# Mutating a minibinder against an AraC family regulator

The target is a bacterial AraC family transcriptional regulator.

Target sequence: MILLFCEIMRQYKDRQIFAGRRDIRQIMEILDYIEKNCLSITLKSTADHFGFHPNYLSSYIKKSTGQSFKELIIMQKMCQACFYLTNTEMPVYEIAEKIGYDNLGFFYKEFEKLYHMTPQTYRQLKI

Starting minibinder: DIDELMKEAKKARRKFKKKKNNSEKEFKLEQKIFHLMSMLKKARKKKPSALQISVLMYQLRKAIRKLQQ

Here is the predicted structure of the unmutated complex.
Amino acid sequence: MILLFCEIMRQYKDRQIFAGRRDIRQIMEILDYIEKNCLSITLKSTADHFGFHPNYLSSYIKKSTGQSFKELIIMQKMCQACFYLTNTEMPVYEIAEKIGYDNLGFFYKEFEKLYHMTPQTYRQLKI
Amino acid sequence: DIDELMKEAKKARRKFKKKKNNSEKEFKLEQKIFHLMSMLKKARKKKPSALQISVLMYQLRKAIRKLQQ
Repeated sequence: MILLFCEIMRQYKDRQIFAGRRDIRQIMEILDYIEKNCLSITLKSTADHFGFHPNYLSSYIKKSTGQSFKELIIMQKMCQACFYLTNTEMPVYEIAEKIGYDNLGFFYKEFEKLYHMTPQTYRQLKI
Repeated sequence: DIDELMKEAKKARRKFKKKKNNSEKEFKLEQKIFHLMSMLKKARKKKPSALQISVLMYQLRKAIRKLQQ
């Protein structure tokens, strides 16, 4: 009796651990996809890629990370901007264009929100 | 422990900044670590779900390990 109960509890625990592991793996696959494709994807195209409804994907990302799909895209774009600022002499307006910003002012606003300095200052202090 | 993970992340970032000839991949990993640290700090202040914390910590651990390879 006790041995059977322990085995049942062990099997139940294993199923709970596996279910939790699957949730993390799924969100990590989505986040990796966003990172690799941030310049070319939308919420809709990403939802279609994973076989989700866009509203479901939006809620799932927010619940799992505390960030919206848009916020994750902006963060990945800013990481790419920092690479160009540090490793090239590319003008800031060209960097903004290359990562998909039509409006230089909006690029500056979002960059300063994340890094608390201008892109030019970041380039100068990139140590 | 989040505090220990944050210390490990800071150490990895300092090591990256001292190293010469970092690759584009290494640079992007360091930036990812910077943003994940910021997201963890904000999450701790706002009563985060266990899932949110687990995802952020998993991402941060993975990024640190990749940077150290």

Every structure and every effect on binding here is a prediction model's presumably reasonable guess, and none has been measured.

Problem: Leu51, on the binder's third helix, touches only the target's Ser64. What does L51W do?

Solution: Computed binding goes up sharply. Trp51 lies against the target's Arg22, Asp23, Ile24, Ile27 and Ser64, and hydrogen bonds to that serine. Binder Val55 also gains contact with target Ile24, and binder Leu56 with target Thr65. The broad indole probably covers surface that leucine cannot reach. This mutant becomes the parent, the design on which further mutations are made.

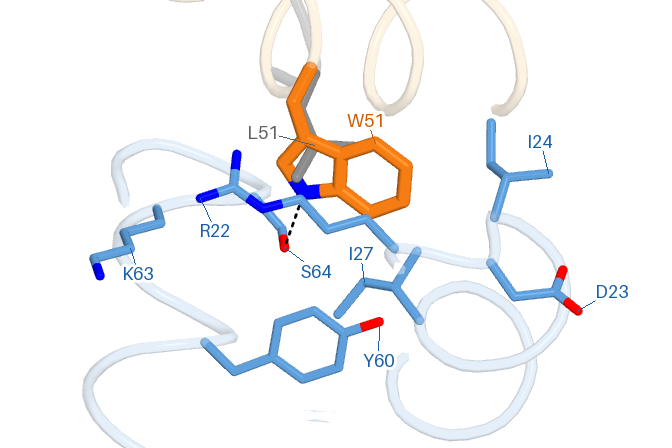
L51W, with the old side chain in gray, the new one in orange, and target residues including Asp23, Ile24, Ile27 and Ser64 in blue. Only one of the repeated predictions is pictured each time, with dashes for its possible hydrogen bonds; the text follows the consensus of the predictions, so the two can differ.

Problem: W51R replaces that tryptophan, and Y58H replaces a binder tyrosine resting on the target's Ile24 and Met28. How does the pair fare?

Solution: It is far inferior by the score. Arg51 forms a salt bridge with target Asp23 and hydrogen bonds to Tyr60 and Ser64, but leaves both isoleucines. His58 keeps the tyrosine's partners. Polar bonds seem a poor trade for nonpolar cover here, though either mutation could be responsible.

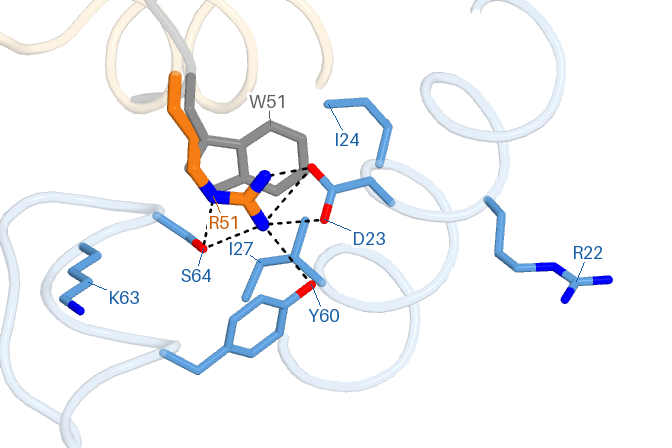
W51R among the target's Asp23, Ile24, Ile27, Tyr60 and Ser64.

Problem: Gln31, on the binder's second helix, meets the target's Cys79 and Cys82 and hydrogen bonds to Tyr115 and Tyr122. Binder Gln52 touches target Ser64 and Thr65. What happens with Q31F and Q52N?

Solution: By the model, this mutant is much less likely to bind, and it cannot be placed reliably on the target. Phenylalanine cannot make glutamine's hydrogen bonds, a plausible cause, although the shorter Asn52 may also matter.

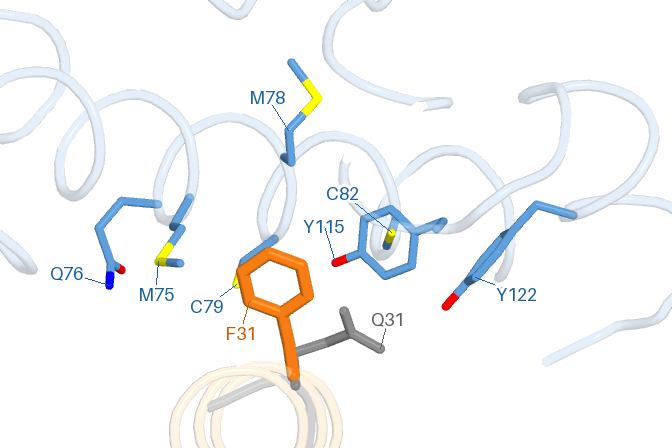
Q31F laid onto the parent's pose, near the target's Cys79, Cys82, Tyr115 and Tyr122.

Problem: The binder's Ser23 sits in a loop, with no lasting contact with the target. Does S23T make a difference?

Solution: Computed binding stays about level. Thr23 finds no partner either, so its extra methyl group presumably has nothing to act on. The parent keeps serine.

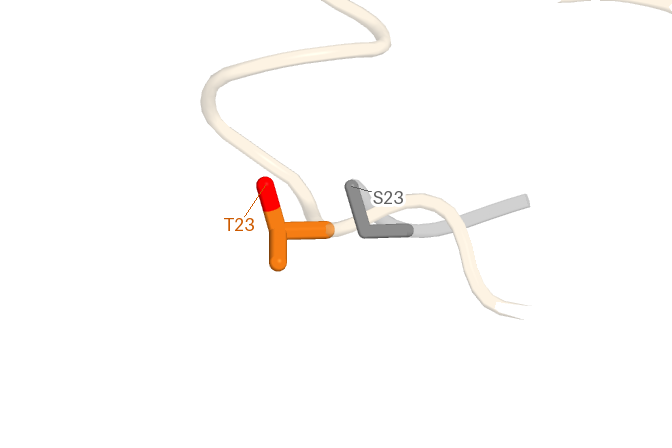
S23T, with no target residue near enough to draw.

Problem: Lys46 is another binder loop residue without a steady partner on the target. What comes of reversing its charge with K46E?

Solution: The mutant roughly ties the parent by the score and is not kept. Glu46 also stays clear of the target, which probably explains the indifference. Binder Trp51 loses touch with target Arg22 at no evident cost.

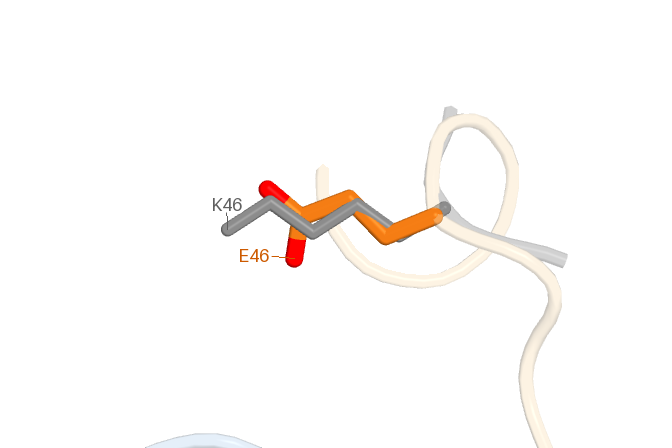
K46E, with no target residue within drawing range.

Problem: The binder's Val55 nestles against the target's Ile24, Ile27 and Ser64. How does V55S compare?

Solution: The modelled interaction gets much weaker, and the binder's position becomes uncertain. Serine is smaller and polar, so it probably fills the space beside the two isoleucines poorly while bringing a hydroxyl that is costly to bury.

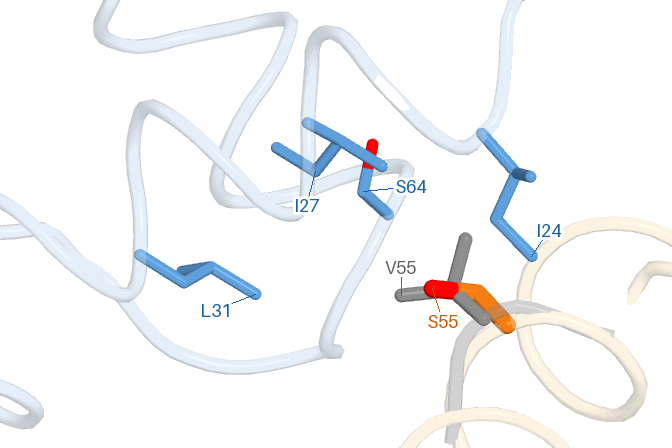
V55S overlaid on the parent's pose, with the target's Ile24, Ile27, Leu31 and Ser64.

Problem: Binder Phe27 lies on the target's Cys82, Phe83 and Thr86, and binder Gln52 on its Ser64 and Thr65. What follows from F27Y with Q52R?

Solution: This is expected to be a far weaker binder, and the model settles on no trustworthy arrangement. Tyrosine's added hydroxyl may be hard to accommodate, but its effect cannot be separated from the arginine's.

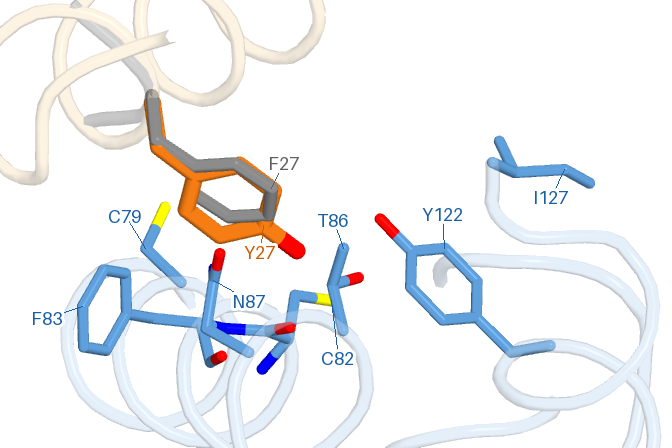
F27Y set on the parent's pose, beside the target's Cys82, Phe83 and Thr86.

Problem: The binder's Glu24 touches target Phe83, part of the patch under binder Phe27. What do E24K and F27V do together?

Solution: Computed binding drops steeply, leaving no dependable complex to inspect. Valine probably cannot cover what the aromatic ring does, and the charge reversal may add to the loss.

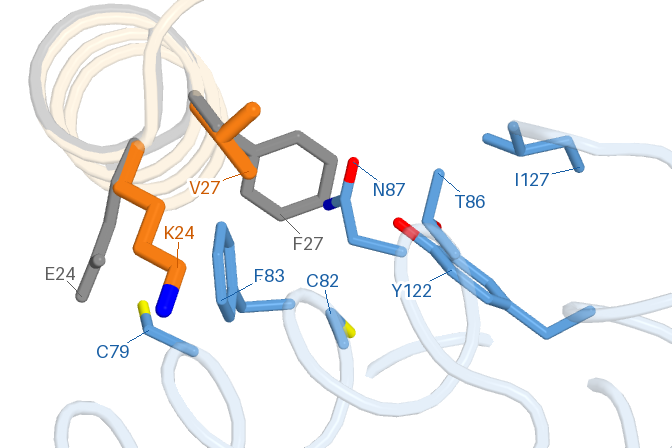
F27V and E24K on the parent's pose, near the target's Cys82, Phe83 and Thr86.

Problem: Binder Leu56 leans on the target's Thr65. What is the effect of L56K?

Solution: The mutant is far inferior to the parent by the score. Lys56 hydrogen bonds to the backbone of target Thr65, and binder Gln52 gains a bond to the backbone of target Lys63. These contacts do not readily explain so large a loss, though pulling a charged group away from water may cost more than the bonds return.

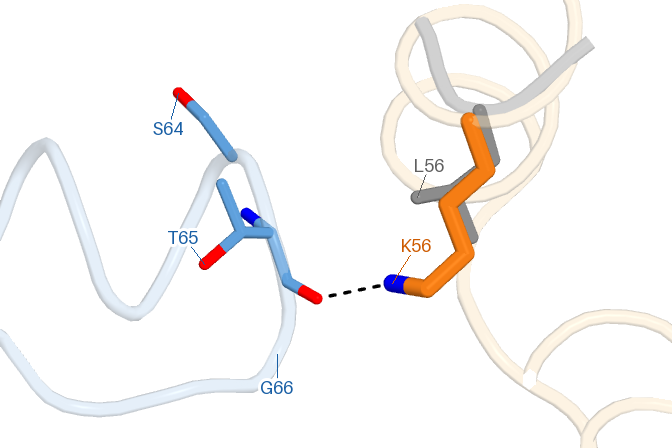
L56K next to the target's Ser64, Thr65 and Gly66.

Problem: Binder Glu24 contacts target Phe83, while binder Lys62 only grazes the target's Met28 and Asp32. What if both become arginine, through E24R and K62R?

Solution: Binding becomes much less likely by the model, which offers no reliable placement. Both mutants with a positive charge at binder position 24 fare badly, casting suspicion on that change, but neither tests it alone.

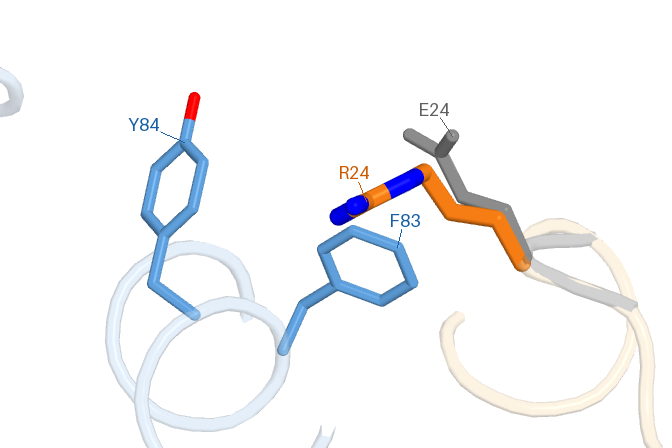
E24R superimposed on the parent's pose, with the target's Phe83 and Tyr84.

Problem: Lys28, on the binder's second helix, has no steady target partner, and binder Lys62 just brushes target Met28 and Asp32. How does K28M with K62R turn out?

Solution: The modelled interaction gets stronger, and this mutant becomes the parent. The binder's new Met28 settles against target Cys79 and Gln80, while Arg62 forms a salt bridge with target Asp32. Binder Met39 picks up target Thr65, and Trp51 lets go of target Arg22. Both the flexible nonpolar side chain and the charge pair plausibly help. Since K62R is tolerated here, E24R looks the likelier cause of the previous loss.

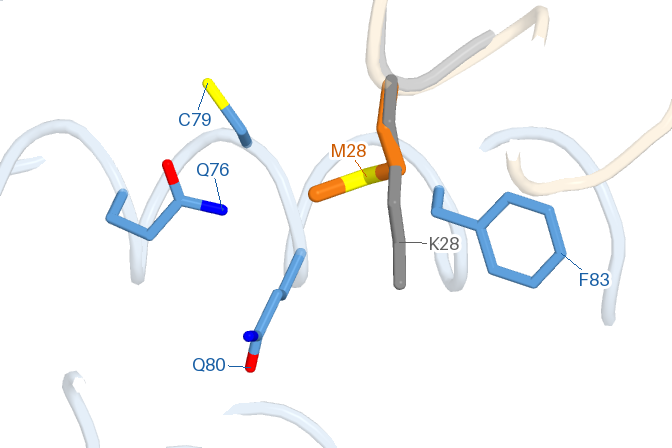
K28M beside the target's Gln76, Cys79, Gln80 and Phe83.

Problem: Binder Trp51 covers the target's Asp23, Ile24, Ile27 and Ser64, and binder Tyr58 its Ile24 and Met28. What happens when W51I and Y58M replace both rings?

Solution: Computed binding goes down. Ile51 only skims target Asp23 and Ser64, without the hydrogen bond, whereas Met58 retains the tyrosine's contacts. Binder Arg62 gains target Met28, and binder Met39 loses target Thr65. The reduced cover at position 51 is the likelier cause, though it is not isolated.

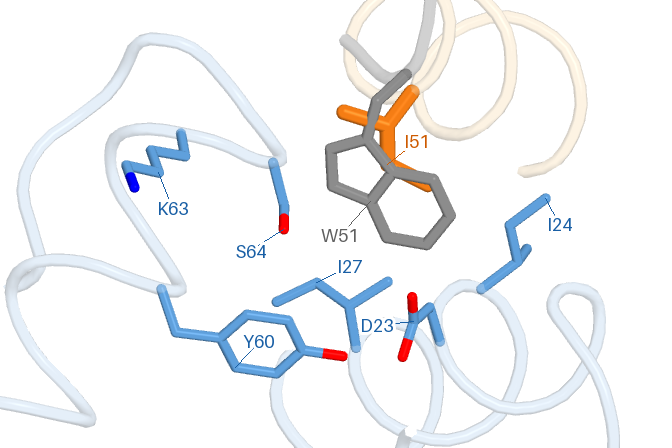
W51I with the target's Asp23, Ile24, Ile27 and Ser64.

Problem: The binder's Phe34 rests on target Tyr115, and its Val55 on target Ile27 and Ser64. Where do F34K and V55A lead?

Solution: The result is expected to be a much weaker binder, and its docking is uncertain. Each mutation removes nonpolar bulk from a different helix, so either could undermine the fit.

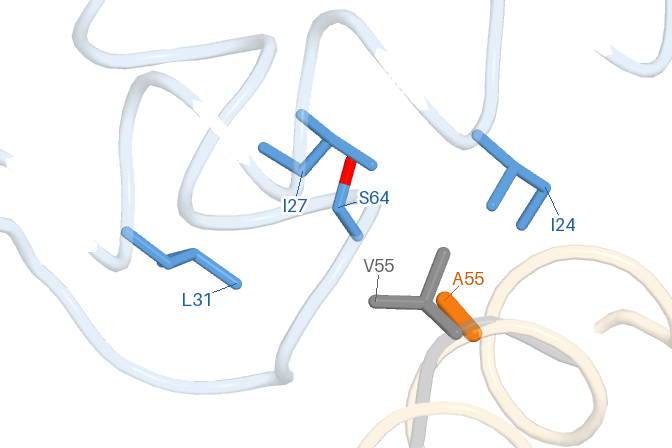
V55A placed on the parent's pose, near the target's Ile24, Ile27, Leu31 and Ser64.

Problem: Binder Met28 touches target Cys79 and Gln80, while Trp51 spans target Asp23, Ile24, Ile27 and Ser64. What about M28T with W51Y?

Solution: The modelled interaction weakens greatly. Thr28 hardly reaches target Gln76 and Cys79. Tyr51 touches target Asp23 and Ser64 and hydrogen bonds to the Asp23 backbone, but misses both isoleucines. Binder Met39 and Val55 lose target Thr65 and Ser64, respectively. Thinner packing on both helices probably accounts for the drop.

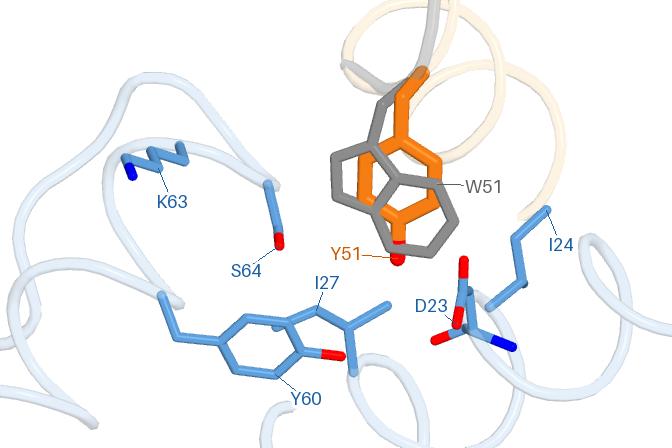
W51Y amid the target's Asp23, Ile24, Ile27 and Ser64.

Problem: Binder Gln52 sits against the target's Ser64 and Thr65, and binder Gln59 against its Met28 and Leu31. What do Q52R and Q59E bring?

Solution: By the model, the mutant is less likely to bind. Arg52 keeps the old contacts, adds target Gly66 and hydrogen bonds to the backbone of target Lys63, while binder Met39 loses target Thr65. Glu59 keeps its partners but puts a negative charge near target Asp32. That repulsion may outweigh anything the arginine offers.

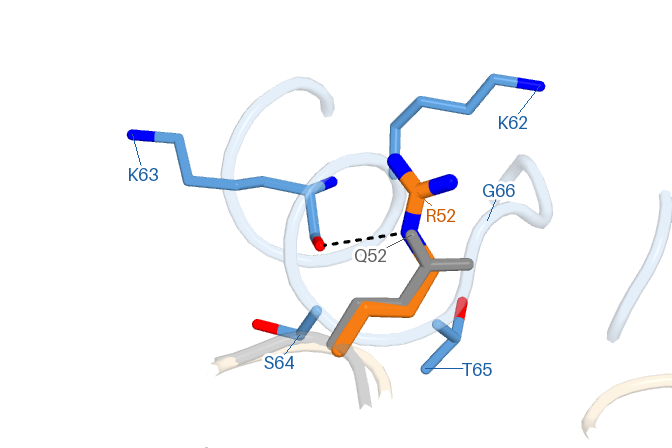
Q52R alongside the target's Lys63, Ser64, Thr65 and Gly66.

Problem: Binder Phe27 covers target Cys82, Phe83 and Thr86, and binder Met39 reaches target Thr65, Gln67 and Met75. How do F27N and M39K fare?

Solution: Computed binding falls a long way, with no credible placement of the binder. Both mutations put polar groups where nonpolar side chains meet the target, and either may be to blame.

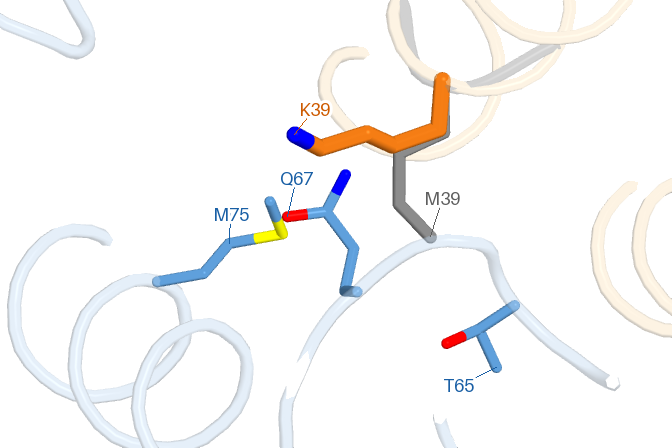
M39K mapped onto the parent's pose, with the target's Thr65, Gln67 and Met75.

The best design overall carries L51W, K28M and K62R. It is far superior to the start by the score, and its interface is predicted with confidence.

Final sequence: DIDELMKEAKKARRKFKKKKNNSEKEFMLEQKIFHLMSMLKKARKKKPSAWQISVLMYQLRRAIRKLQQ

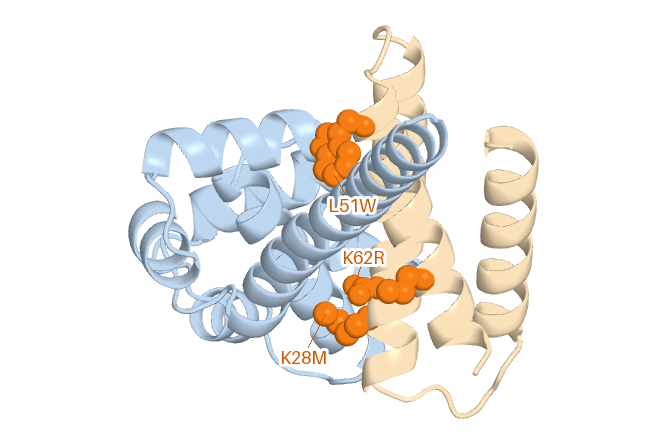
The final complex, with the target in pale blue, the binder in pale orange and the side chains changed from the start as orange spheres.

The predictions favor a binder that lays nonpolar side chains from two helices onto this target. On the third helix, the clearest preferences are tryptophan at position 51, which reaches target Ile24 and Ile27 while bonding to Ser64, and the nonpolar Val55 and Leu56. Each is supported by a single mutation. Binder Tyr58 and a neutral Gln59 cover target Met28, and Arg62 complements target Asp32.

On the second helix, the evidence comes from paired mutations and is less certain. The favored binder has Phe27 on target Cys82, Phe83 and Thr86, Met28 on target Cys79 and Gln80, Phe34 on target Tyr115, and Met39 on target Met75. Its Gln31 hydrogen bonds to target Tyr115 and Tyr122, and its untested His35 also bonds to Tyr115.

The predictions argue against shrinking the binder's nonpolar anchors or making them polar, even in exchange for new hydrogen bonds. More tentatively, they disfavor a positive charge at binder position 24 and a negative one near target Asp32. The mutations tried in the binder's loops make little difference.